User: The target is a resolvase/invertase-type recombinase catalytic domain-containing protein from Hyphomonadaceae.

Target sequence: MKSVNFCGQSGREFKFDRISPDSNWAAQQGIALFVAHTGFGWRIIRIVELDGRTDNVQPIWAWRDAQRYGARAVFFAQCDRILDRKTSIADLRSGLDPVCDTQRASRVA

Starting minibinder: NSGKLTKKEIDAVLAAHKKYLEEYKKQGGDEEDIAFIQNVINKFIAKLPDFEENGVTRDQLTKFLQELVKKLSQ

In silico complex, binder last:
């Protein structure tokens, strides 16, 4: 199992495990990074909260959208507590500057 | 996950996908993506009799939808 640390805006390092995109990752609780391979490492395409709820369809569609921007790998950090997830995601989003940010303006071409 | 989803829970998942599509349309989403999302929804609807007859767990439904989106994306 391969693990990689990603650094948030605060300087905090978050340990992520590389997992198969074919695994049942959308049913987990934690944080997913959808990433593209580069010659120098990883480019973060999108950061997604995974709450484990079946009626939260956003992670499935976010993965498909991220693949259109070159994402080919999924990194996962387990995080069962909601406040921890939200705090960590804000830190990571600011520090990693993902290609697709759900807080940006409309994605319509 | 230990149990089978109720029909109400399955319908809620379907409704959430339909809502996602409607919101995408309102934002002026790409016509090709709209057709793709509609196709996924249609395939999900086509599977409902099987889920009603055999039951489906939370993990199974999530996996089904992940694989469906992957399959239709090629």
């Amino acid at each position: 199992m391969k693990s990689v640390n990603f650094c948030g805006q605060s300087g905090r390092e978050f340990k992520f495990d590389r997992i198969s995109p074919d695994s049942n990752w959308a049913a987990q609780q934690g944080i997913a990074l959808f990433v593209a391979h580069t010659g120098f490492g990883w480019r973060i395409i999108r950061i997604v909260e995974l709450d484990g709820r079946t009626d939260n369809v956003q992670p499935i569609w976010a993965w498909r959208d991220a693949q259109r921007y070159g994402a080919r790998a999924v990194f996962f950090a387990q995080c069962d507590r909601i406040l921890d997830r939200k705090t960590s995601i804000a830190d990571l989003r600011s520090g990693l500057d993902p290609v697709c940010d759900t807080q940006r303006a409309s994605r319509v071409a | 996950n230990s149990g089978k989803l109720t029909k109400k829970e399955i319908d809620a998942v379907l409704a959430a996908h339909k809502k996602y599509l409607e919101e995408y349309k309102k934002q002026g989403g790409d016509e090709e993506d709209i057709a793709f999302i509609q196709n996924v929804i249609n395939k999900f609807i086509a599977k409902l009799p099987d889920f009603e007859e055999n039951g489906v767990t939370r993990d199974q439904l999530t996996k089904f939808l992940q694989e469906l989106v992957k399959k239709l994306s090629q």

How does this 74-residue design sit?

Expert: All structures and binding outcomes here are computed, not measured. The binder's three helices gather around target W61, which meets binder H17, Y20, F36, I37, V40 and V69. Binder D33 forms salt bridges with target R64 and R68, while helix 3 reaches the target's D22 to A27 stretch.

User: With that as the baseline, what does D to S at binder position 59 do?

Expert: D59, in helix 3, grazes target N24 and A27. Predicted binding is about unchanged, so the baseline stays. Serine makes a backbone hydrogen bond with target N24, to no evident benefit.

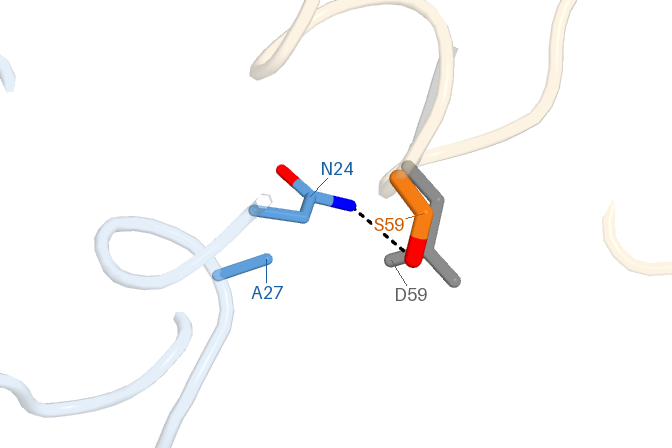
D to S at position 59 near target N24 and A27, with the old side chain gray, the new one orange and target residues blue. Throughout, dashed lines are the polar contacts of just the one model drawn; a bond that most other predictions lack is treated as absent in the text.

User: And A to L at position 16?

Expert: A16, in helix 1, lightly contacts target D55 and V57. The replacement brings a predicted loss and is dropped. The mutant has no reliable placement; leucine may be too bulky here.

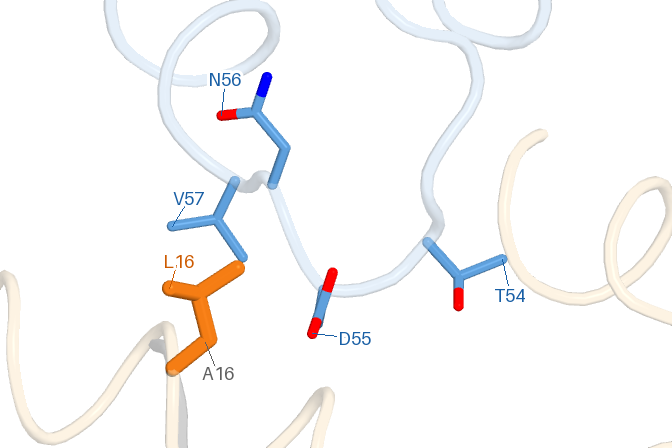
A to L at position 16, overlaid on the earlier pose, with target T54, D55, N56 and V57.

User: What about H to Y at position 17?

Expert: H17, in helix 1, rests against target V57 and W61 and hydrogen-bonds to W61. This is a predicted loss, and histidine stays. The binding geometry is uncertain, but the longer tyrosine probably cannot reproduce that bond.

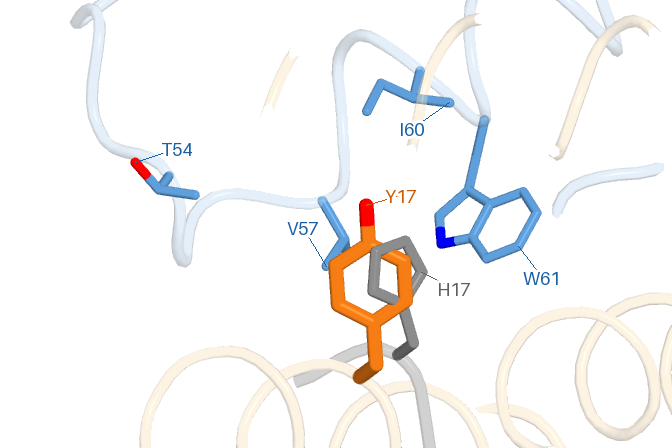
H to Y at position 17, with target T54, V57, I60 and W61.

User: And H to G there?

Expert: Removing the side chain that meets target V57 and W61 gives a predicted loss, so glycine is discarded. No dependable pose emerges. Glycine presumably forfeits the ring's contacts and may loosen the helix.

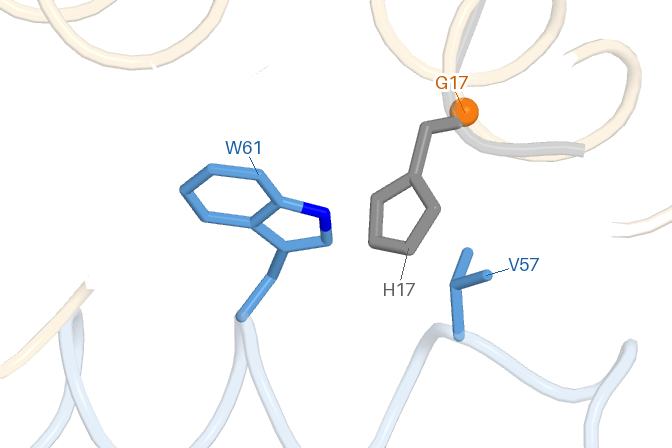
H to G at position 17, overlaid on the earlier pose, with target V57 and W61.

User: How does Y to V at position 20 fare?

Expert: Y20, in helix 1, lies against target V57 and W61. A predicted loss rules this mutant out. Its placement is unclear, though the short valine may fail to reach the tryptophan.

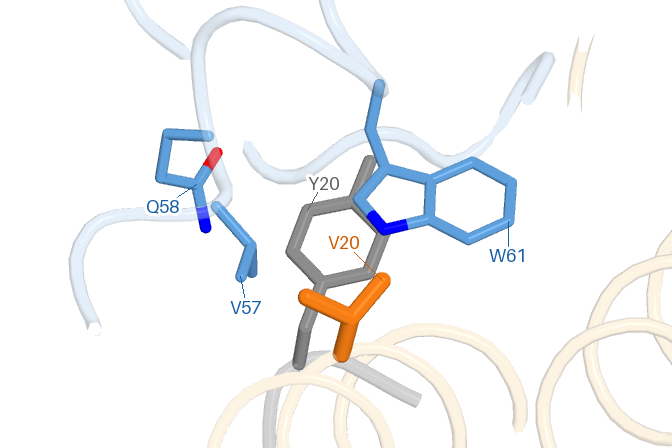
Y to V at position 20, with target V57, Q58 and W61.

User: What about A to I at position 12 with R to K at position 58?

Expert: A12, in helix 1, skims target D55. R58, in helix 3, contacts target T54 and hydrogen-bonds to the backbone of A27 and G52. The pair is predicted to be roughly neutral and is not kept. I12 settles against target D55, while K58 retains G52 and T54 but loses the A27 bond. The effects could be small or could cancel.

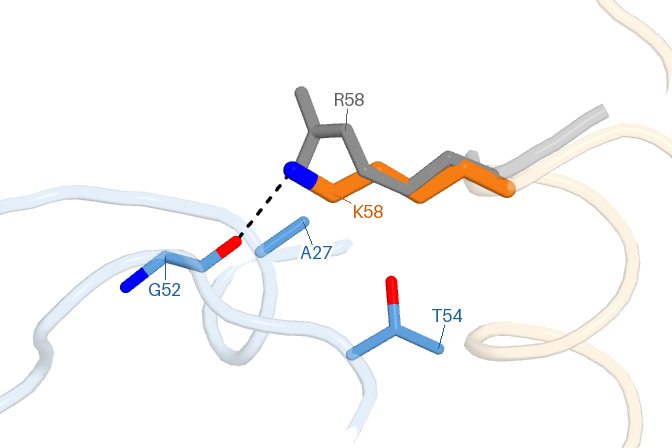
R to K at position 58, with target A27, G52 and T54.

User: And K to S at position 63?

Expert: K63, in helix 3, hydrogen-bonds to the backbone of target D22. The prediction hardly moves, and lysine stays. Serine only brushes target N24, suggesting that the bond is dispensable.

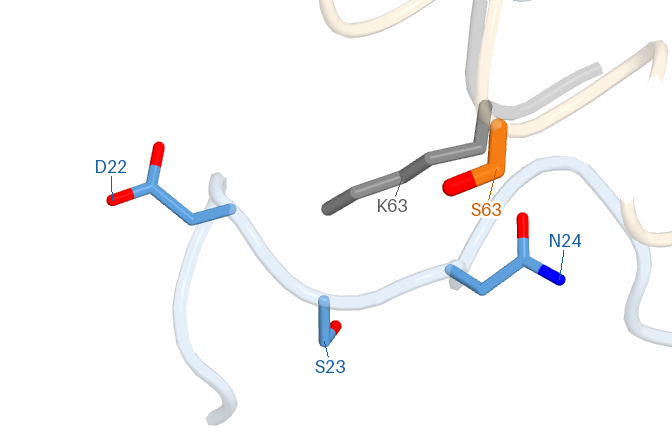
K to S at position 63, with target D22, S23 and N24.

User: What does G to K at position 28 do?

Expert: G28 sits in a loop without lasting target contact. There is no clear predicted gain or loss, so the baseline holds. Lysine finds no steady partner either.

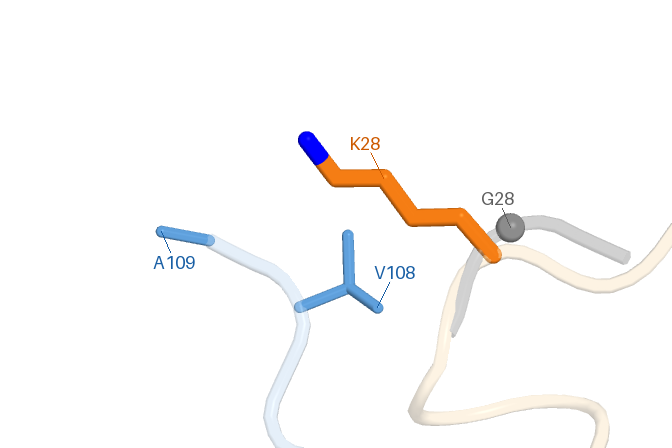
G to K at position 28, with target V108 and A109.

User: How about A to K at position 12 with T to I at position 62?

Expert: A12 skims target D55, and T62, in helix 3, sits against target A26 and A27. Together the replacements give a predicted gain and become the baseline. K12 still only grazes D55, whereas I62 adds target T54 to its contacts and binder R58 now nestles against target G52. Isoleucine may suit the methyl groups of this patch, but neither replacement can be credited alone.

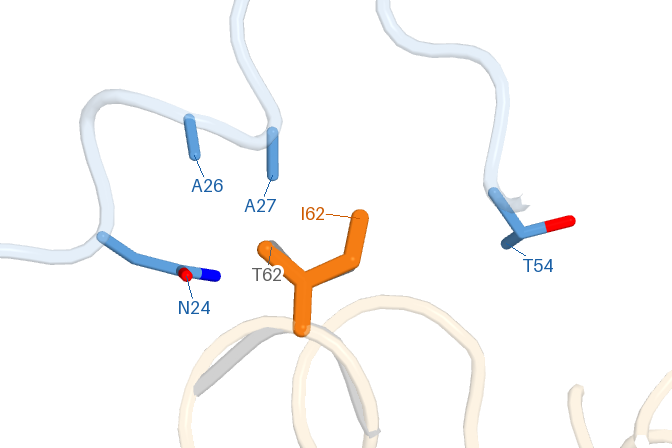
T to I at position 62, with target N24, A26, A27 and T54.

User: And E to P at position 31 with F to Y at position 64?

Expert: Neither E31 in helix 2 nor F64 in helix 3 consistently touches the target. Predicted binding stays about level, and both are left as they were. The new residues also make no lasting contact, which likely explains it.

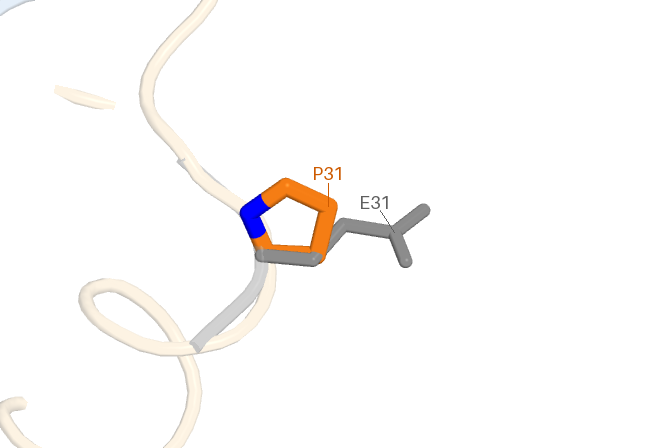
E to P at position 31, with no target residue near enough to draw.

User: What about L to M at position 65?

Expert: L65, in helix 3, just reaches target I60. The mutant shows a large predicted gain and is the new baseline. Methionine also touches I60 only lightly, while binder A16 comes against target V57 and binder Y20 leaves it. The flexible side chain may let the helices settle differently, but the contacts do not explain so large an effect.

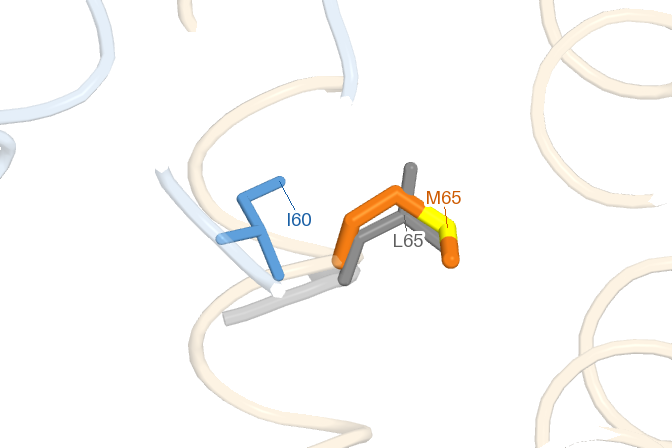
L to M at position 65, with target I60.

User: And V to F at position 69?

Expert: V69, in helix 3, fits against target I60, W61 and R64. A large predicted loss follows, so valine stays. Phenylalanine keeps those partners, but binder H17 and F36 lose their packing against target W61, and binder A16 leaves V57. Binder Y20 regains target V57, and binder Q27 meets target R104. The larger ring probably pries open the cluster around W61.

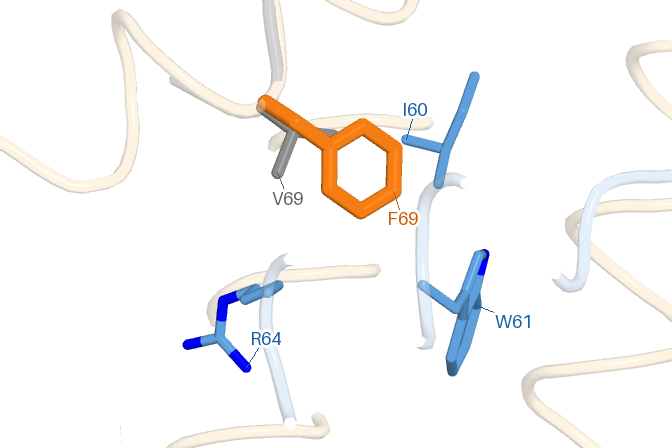
V to F at position 69, with target I60, W61 and R64.

User: What does H to R at position 17 do?

Expert: H17 still contacts target V57 and W61, with its hydrogen bond to W61. Arginine causes a large predicted loss and is set aside. The complex cannot be modelled with confidence; a long, charged side chain plausibly fits poorly against these hydrophobic residues.

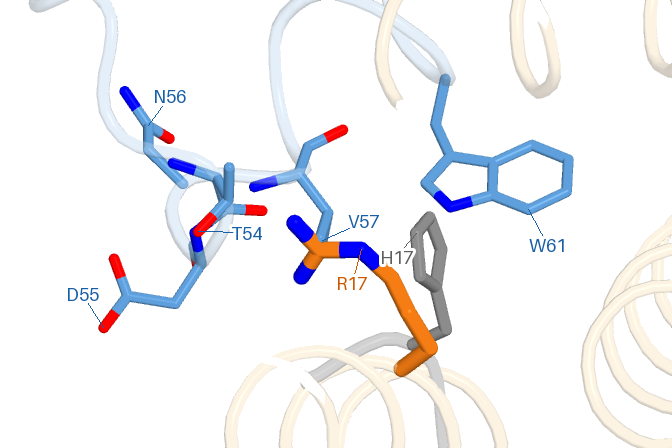
H to R at position 17, overlaid on the earlier pose, with target T54 through V57 and W61.

User: How about I to A at position 37?

Expert: I37, in helix 2, leans on target W61. The result is a predicted loss, leaving the baseline intact. Alanine still contacts W61, and binder K12 and Y20 gain packing against target D55 and V57, respectively. The smaller side chain likely covers less of the tryptophan.

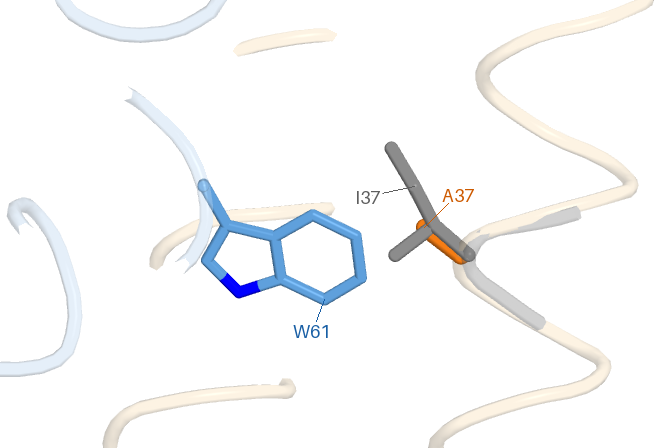
I to A at position 37, with target W61.

User: And H to Y at position 17 on this baseline?

Expert: Replacing the histidine against target V57 and W61 now gives a large predicted loss, and it is not adopted. Tyrosine keeps V57 but neither packs against nor bonds to W61, while binder Y20 takes over from A16 against V57. With the glycine and arginine results, this suggests the site needs histidine's compact, hydrogen-bonding ring.

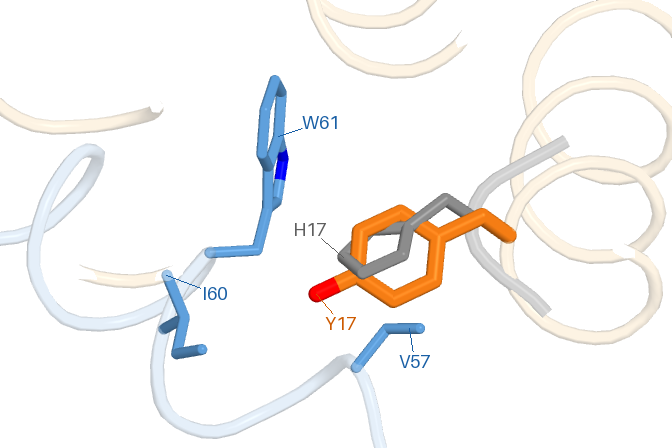
H to Y at position 17, with target V57, I60 and W61.

User: What about V to A at position 13?

Expert: V13, in helix 1, rests on target T54. A predicted gain makes this mutant the baseline. Alanine keeps the same partner, so the contacts offer no explanation, though less bulk might ease the helix's approach.

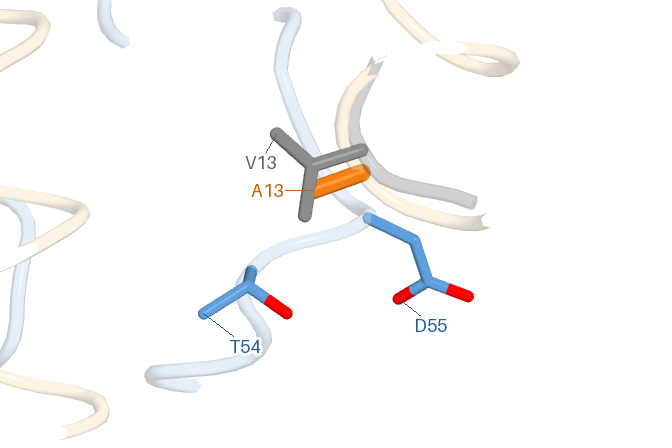
V to A at position 13, with target T54 and D55.

User: And V to F at position 69 with A13 in place?

Expert: V69 still meets target I60, W61 and R64. The replacement gives a predicted loss and is dropped. F69 holds those contacts, but binder F36 and V40 lose target W61, and binder A16 loses V57. Binder Y20 gains target Q58, and binder Q66 bonds to the backbone of target A26. Crowding around W61 again seems likely.

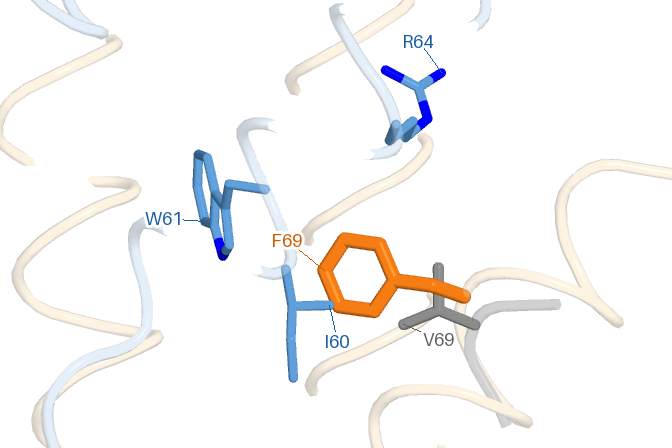
V to F at position 69, with target I60, W61 and R64.

User: Which design comes out best overall?

Expert: It carries A to K at position 12, V to A at position 13, T to I at position 62 and L to M at position 65, for a large predicted gain over the start.

Final sequence: NSGKLTKKEIDKALAAHKKYLEEYKKQGGDEEDIAFIQNVINKFIAKLPDFEENGVTRDQLIKFMQELVKKLSQ

Its interface is modelled with confidence. Binder K12 now forms a salt bridge with target D55, although it also lies near the like-charged target R53.

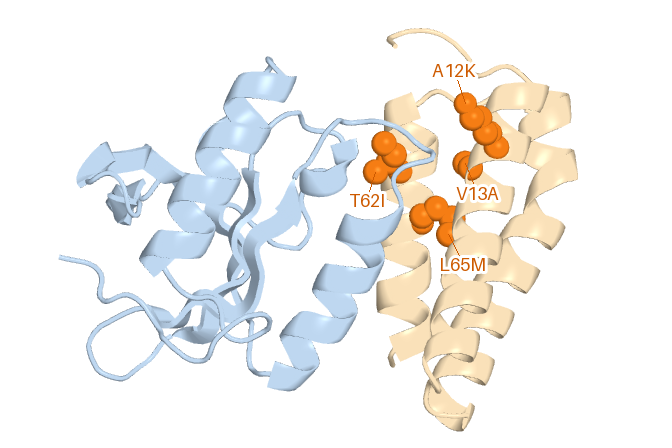
The whole final complex, with the target pale blue, the binder pale orange and side chains that differ from the start as orange spheres.

User: What does this target want from a binder?

Expert: The predictions favor a snug enclosure of target W61: histidine at binder position 17, substantial side chains such as Y20 and I37, and a compact valine at 69, alongside F36 and V40. They favor alanine at binder positions 13 and 16, facing target T54 to V57, methionine at 65 near target I60, and I62 together with K12.

Polar contacts surround that core, with binder D33 pairing with target R64 and R68, binder K70 with target D22, and binder R58 and Q66 bonding to the target backbone, though no mutant isolates their value. The replacements at binder positions 28, 31, 59, 63 and 64 make little predicted difference. The predictions argue against adding bulk at 16 or 69, shrinking 20 or 37, or replacing H17.